The binder covered a largely helical surface of a DUF4364 domain-containing protein from Cyanobacteriota, where leucines and aromatic side chains lay among polar and charged residues. A 65-residue minibinder, it met this surface mainly through its second and third helices and the loop between them. All structures and binding effects were computed rather than measured, and may be mistaken.

Target sequence: MIELSTEQLLYLLYAVAYSKQSKATKGDVKQHLSKGYQKDANAICDILCQKQLLESPKKGQLFVTEQGKKVLATNLQTSKYEFDSAKGAKLINTLWRYCQVGVADSQTSDGGKEMDFEKFVEKFKALYFEERKRQELRGVVAIRSREICHKFLEQNDISQSNLNKNFALLKSTGKVFAVIEKEDELIQWVE

Starting binder sequence: SKEELIRQLEILMEKAKKKGFSELYAVAALLDYNLKENPGFRFTEKQKEEVVEVVKEAKEFVEKN

Modelled complex:
Amino acid sequence: MIELSTEQLLYLLYAVAYSKQSKATKGDVKQHLSKGYQKDANAICDILCQKQLLESPKKGQLFVTEQGKKVLATNLQTSKYEFDSAKGAKLINTLWRYCQVGVADSQTSDGGKEMDFEKFVEKFKALYFEERKRQELRGVVAIRSREICHKFLEQNDISQSNLNKNFALLKSTGKVFAVIEKEDELIQWVE
Amino acid sequence: SKEELIRQLEILMEKAKKKGFSELYAVAALLDYNLKENPGFRFTEKQKEEVVEVVKEAKEFVEKN
């Protein structure tokens, strides 16, 4: 399994994106990298070519190999990268996470079973309100992400990887309100 | 449908590229690529609906900015 750095992953992403409209060029990819990565664009490209993920048959031209497409998909599945764009970051990151969800359905990262997002939301909501009711009987309600996710794993045949992705997507949809309180993440369902 | 989502995605891609929203363009292009070329890439019907709404919001965002 070929693992990419964030800069290598992003370079490969833009190479794929520009390949579909026209010939991708080194200039096209470089100009779209963040300023911090642009200085290293040639070195990044050379590494990706060395790994046989890109080819540069003519000066300035780029072609993404089949291996490059597979390696992008694999690394996308495990990436924790978040775009910090000045405008539209929420929308960009939401689409990015849907790419990750779709890829996860085609590949298994830890050998556990996968649960589709709709079913995940149903079951997670049921567990949330069961735990909320239990805690209300004790007079204190503080539902911690870590604890409820661990319990979800115990009660359902789902991989840790699939749980993590579905939970991240759930938070991004706004159906769950999350706050950090002294190193713990607390969640509330938005009714 | 999948074909409708692809169509809406391609409209978003064109608008984003034209206005210089490079990151949005790249992520939309990746989604388009996976829908067309990755046979294992799948959404449930509910996820397709959700993605369509996000694509609509993204198109409106690009038009306003």

Each variant was made from the running best, initially the starting binder, and its replacements were carried forward only if it improved on that design.

Following Tyr25Ser, Arg42Tyr and Val55Phe, the complex showed impaired predicted binding. In helix 2, Tyr25 had lain against target Ala17 and Tyr18 and hydrogen-bonded to the Ala17 backbone; serine kept none of this. That loss probably outweighed the packing of Phe55 on target Leu95, while loop position 42 remained peripheral.

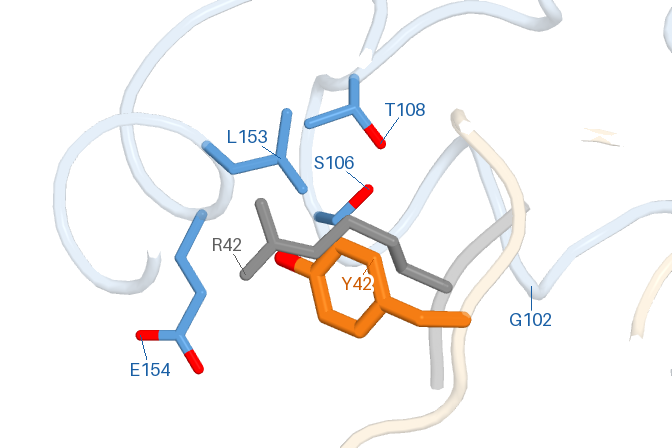
Arg42Tyr near target Gly102 and Ser106, with the old binder laid onto the new pose (old side chain gray, new orange, target residues blue). These views use one predicted model apiece and draw its polar contacts as dashes; the text goes by what most predictions agree on, which may be fewer bonds.

With Gln47Arg in helix 3, the complex was predicted to be more stable. Glutamine had only grazed target Tyr98 and Val101, whereas arginine packed against both and formed a salt bridge with target Asp105, apparently suiting the site in both length and charge. This variant became the running best.

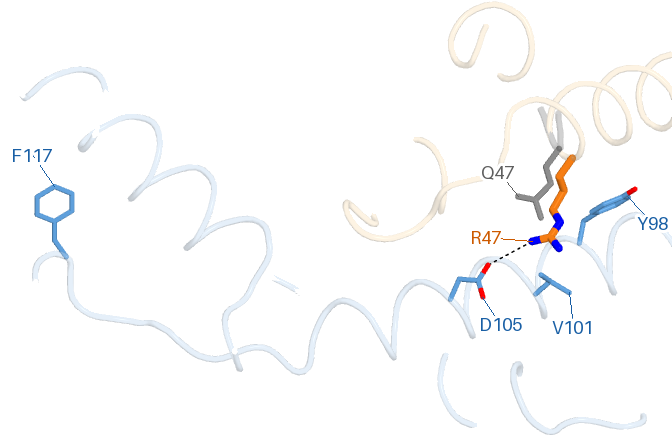
Gln47Arg beside target Tyr98, Val101 and Asp105.

The expected effect of Leu24Gln on affinity was detrimental. Glutamine retained the contact with target Ile92 and added a hydrogen bond to the backbone of target Lys87, which may not have repaid the cost of removing water from its amide.

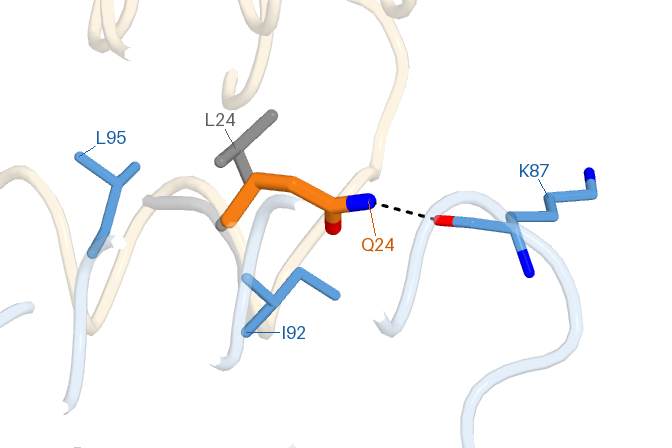
Leu24Gln with target Lys87, Ile92 and Leu95.

Following Ala29Asp and Gly40His, modelled binding was essentially unchanged. Asp29 stayed against target Ala17 and gained a salt bridge to target Lys20, and the backbone of His40, in the loop, hydrogen-bonded to target Ser106. These polar gains perhaps only replaced interactions with water.

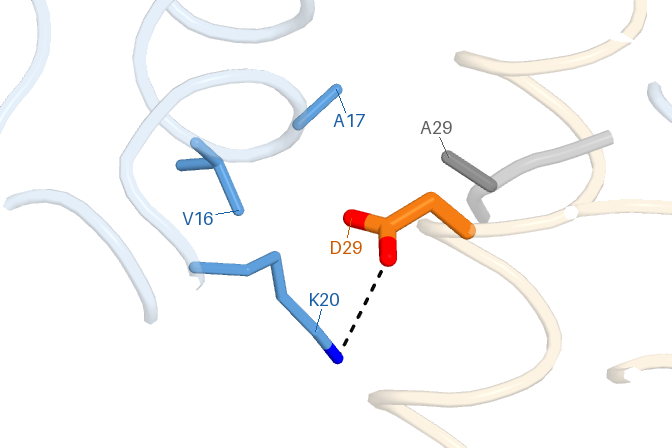
Ala29Asp with target Val16, Ala17 and Lys20.

Once the binder acquired Ala26Ile and Phe41Glu, the complex was predicted to be less stable. Ile26 extended alanine's packing to target Ala17 and Tyr18, but Glu41 abandoned the patch of target Cys99, Gly102 and Val103 that phenylalanine had covered. A carboxylate plausibly suited that nonpolar patch poorly, although binder Ser22 and Glu50 also lost hydrogen bonds.

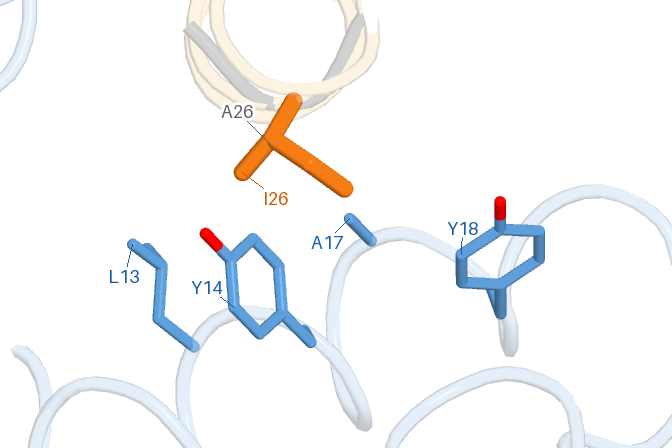
Ala26Ile among target Leu13, Tyr14, Ala17 and Tyr18.

For Ser22Leu with Asp32Gln, the computed effect on affinity was unfavorable. Leu22 still touched target His32 but could not reproduce serine's hydrogen bond, and Gln32 gave up the salt bridge to target Lys20. Either polar loss from helix 2 could have been responsible.

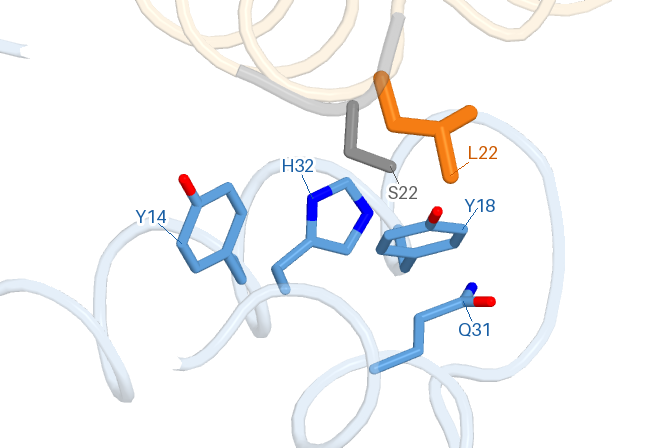
Ser22Leu near target Tyr14, Tyr18 and His32.

After Val27Ile, Tyr33Trp and Phe61Val, the complex showed greatly impaired predicted binding. Ile27 kept valine's target partners, Phe83, Leu95 and Trp96, and Trp33 settled against target Lys69. In helix 3, Val61 retained target Leu91 but lost Lys87 and Gly88. Crowding at position 27 was conceivable, but the contacts did not explain so large a decline.

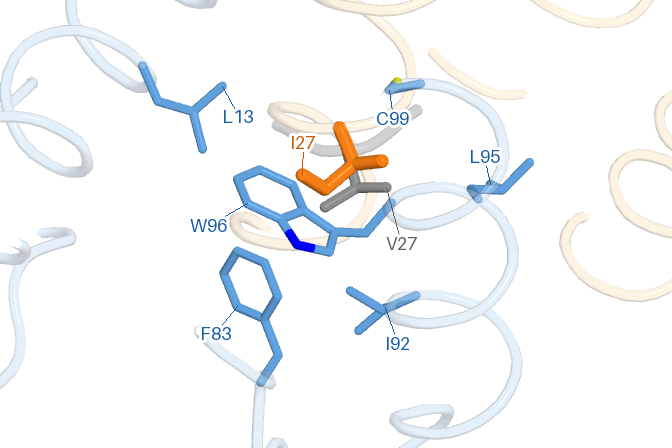
Val27Ile among target Phe83, Leu95 and Trp96.

With Arg47Lys and Phe61His, the complex was expected to be far less stable. Despite its positive charge, lysine lost the bridge to target Asp105 and the packing on Tyr98, keeping only Val101. His61 lost target Lys87 and placed a more polar ring against target Leu91, so both replacements may have contributed.

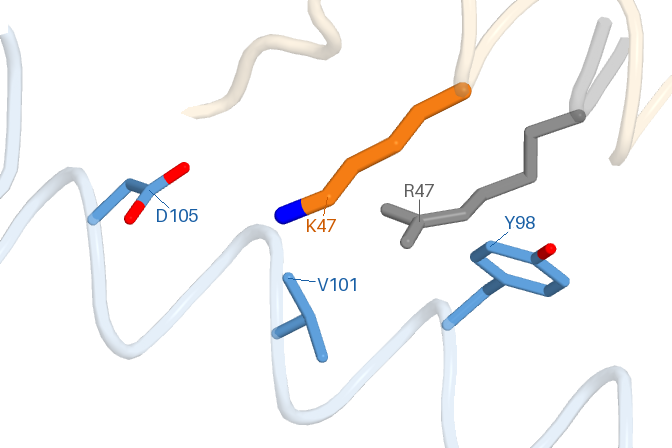
Arg47Lys beside target Tyr98, Val101 and Asp105.

The predicted effect of Glu23Arg, Tyr25Phe and Leu30Asp on affinity was severely detrimental, and the binder could not be placed reliably. Glu23 had hydrogen-bonded to target Ser85, and Tyr25 to target Ala17 and Gln21. Leu30 had sat among target Leu13, Leu76 and Cys99, where burying a charge would probably be costly.

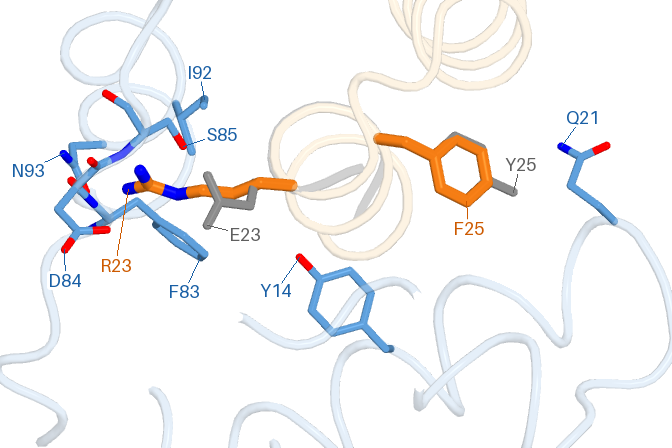
Glu23Arg and Tyr25Phe, laid onto the earlier design's pose, near target Gln21, Phe83, Asp84 and Ser85.

Following Leu31Ala, Asn34Leu and Phe61Leu, the complex showed improved predicted binding. Ala31 largely withdrew from target Cys99, while Leu34 covered both it and target Val103, which asparagine had scarcely reached. Binder Val27 and Leu30 gained target Ile92 and Trp96, respectively, suggesting a better-seated helix 2. Leu61, like the earlier valine, retained only target Leu91, so phenylalanine's other contacts appeared dispensable. All three replacements were carried forward.

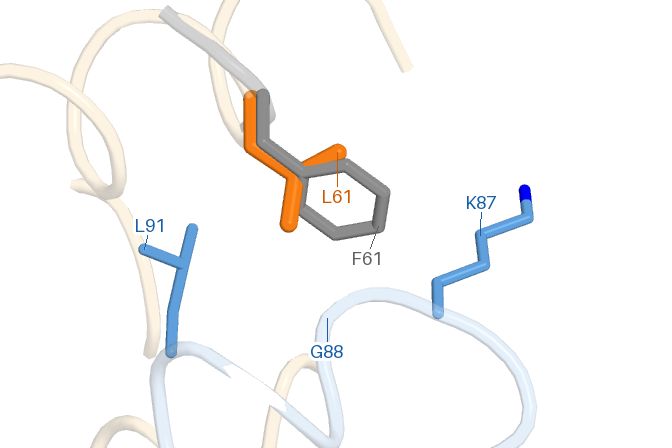
Phe61Leu with target Lys87, Gly88 and Leu91.

Given Leu9His, Val27Ala and Phe43Asp, the complex was predicted to be much less stable, and no dependable arrangement emerged. Val27 had nestled among target Phe83, Ile92, Leu95 and Trp96, and Phe43 had rested on target Tyr98, whereas Leu9 in helix 1 was marginal to the interface. Removing so much hydrophobic surface may have disturbed the interface, the binder's fold or both.

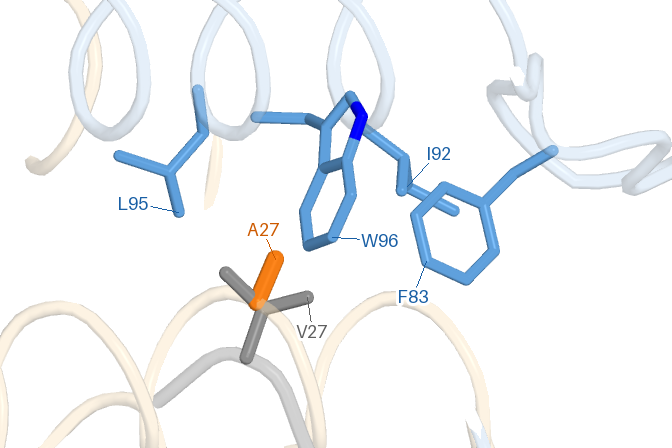
Val27Ala with target Phe83, Ile92, Leu95 and Trp96.

The modelled effect of Ala29Phe and Phe41Tyr on affinity was adverse. Phe29 reached beyond target Ala17 to Val16 and Lys20, while Tyr41 exchanged target Cys99 for Ser106. Binder Val27 lost target Ile92, hinting that the added bulk shifted helix 2.

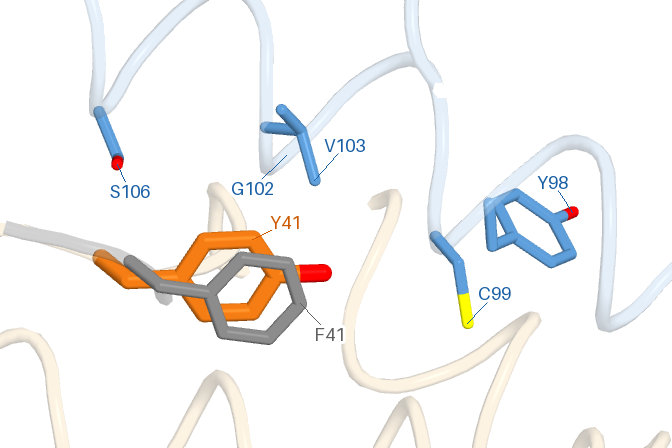
Phe41Tyr near target Cys99, Gly102, Val103 and Ser106.

Following Ser22Asn and Tyr33Phe, predicted binding stayed about the same. Asparagine preserved the hydrogen bond to target His32, and Phe33 kept target Lys69 while adding Val16, so the tyrosine hydroxyl seemed unimportant. Neither replacement was retained.

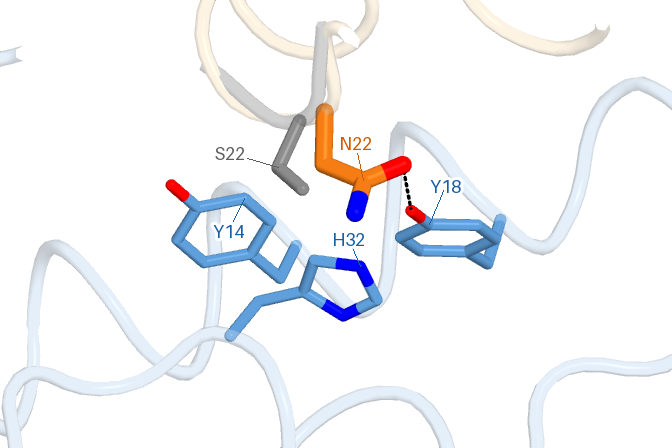
Ser22Asn beside target Tyr14, Tyr18 and His32.

When the binder acquired Ala28Tyr, the computed complex became less stable. Alanine had merely brushed target Leu95; tyrosine packed against it and hydrogen-bonded to the backbone of target Leu91. However, binder Leu30 lost target Cys99, possibly because the helix moved to accommodate the ring.

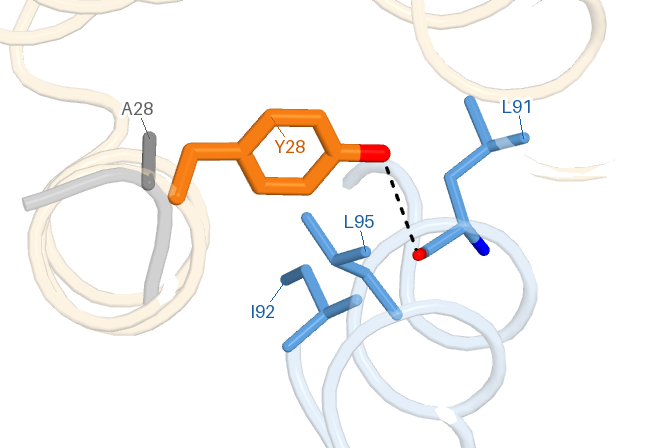
Ala28Tyr with target Leu91, Ile92 and Leu95.

The expected effect of Ala29Met, Pro39Val and Val51Gly on affinity was strongly detrimental. Met29 added contact with target Lys20, and loop position 39 lost a faint one with target Ser106. Gly51 surrendered valine's packing on target Tyr98 and may have weakened helix 3, since glycine favors helices poorly. Binder Tyr25 also lost its hydrogen bond to target Ala17.

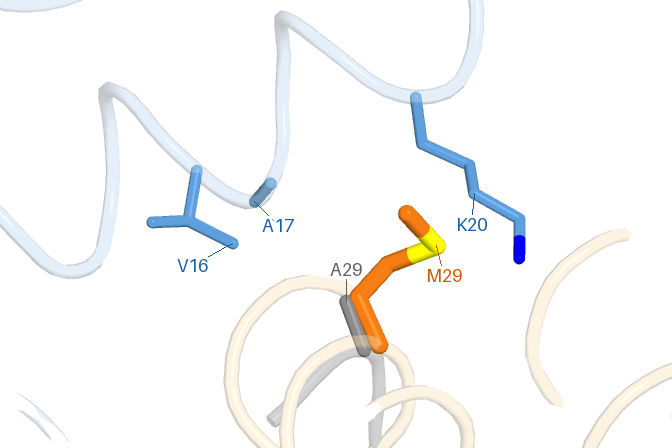
Ala29Met near target Val16, Ala17 and Lys20.

Following Asn38Tyr and Phe43Leu, both in the loop, the complex showed improved modelled binding. Where asparagine had hardly met the target, Tyr38 packed on target Ala73 and Val103 and hydrogen-bonded to Gln107. This gain probably outweighed the looser contact of Leu43 with target Tyr98, although neither replacement was tested alone. Both entered the running best.

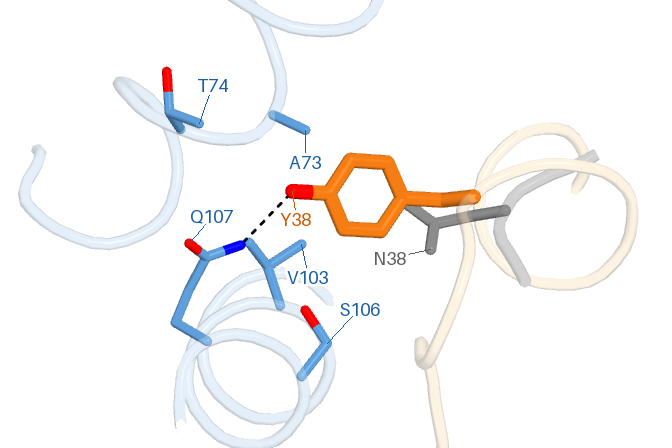
Asn38Tyr among target Ala73, Val103 and Gln107.

With Ser22Val, Ala29Leu and Asp32Leu, the complex was predicted to be less stable. Val22 added packing on target Tyr14, and Leu29 on target Val16 and Lys20. These gains apparently did not compensate for losing serine's hydrogen bond to target His32 and aspartate's salt bridge to target Lys20.

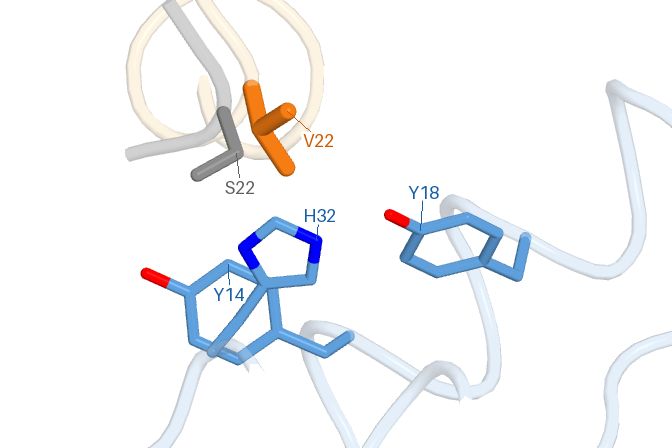
Ser22Val beside target Tyr14, Tyr18 and His32.

The best design overall combined Leu31Ala, Asn34Leu, Asn38Tyr, Phe43Leu, Gln47Arg and Phe61Leu, and was predicted to bind far better than the starting binder.

Final binder sequence: SKEELIRQLEILMEKAKKKGFSELYAVAALADYLLKEYPGFRLTEKRKEEVVEVVKEAKELVEKN

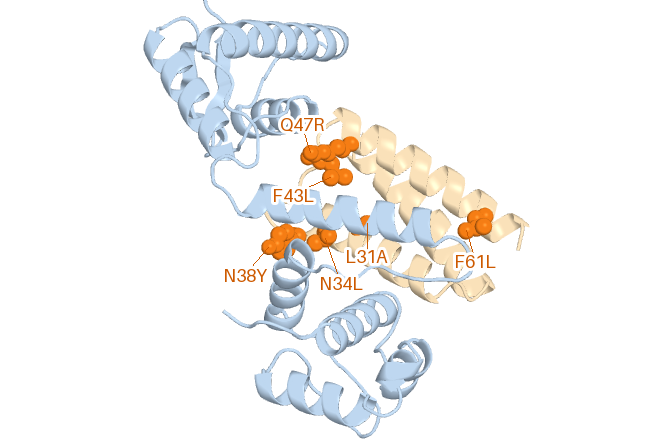
The whole final complex, with the target pale blue, the binder pale orange and side chains that differ from the start as orange spheres.

Taken together, the predictions favored a hydrophobic face on helix 2, with Leu24, Val27 and Leu30 against the target surface formed by Leu13, Phe83, Ile92, Leu95 and Trp96. Binder Leu34, Tyr38 and Phe41 extended this cover around target Val103. Helix 3 did best with Val51 on target Tyr98, leucine at position 61 on target Leu91, and arginine at position 47 reaching target Asp105, the only gain isolated by a single replacement. The favored polar anchors were a hydrogen-bonding side chain at position 22 for target His32, Tyr25 for the backbone of target Ala17, and Asp32 for target Lys20.

The predictions disfavored variants that put polar or charged groups at binder positions 24, 30 or 41, shrank Val27 or Val51, or placed bulky side chains at Ala26, Ala28 or Ala29, although most of this evidence came from combined replacements. Additional contacts alone were not enough, and appeared to help when they reached uncovered target surface while leaving the polar anchors in place.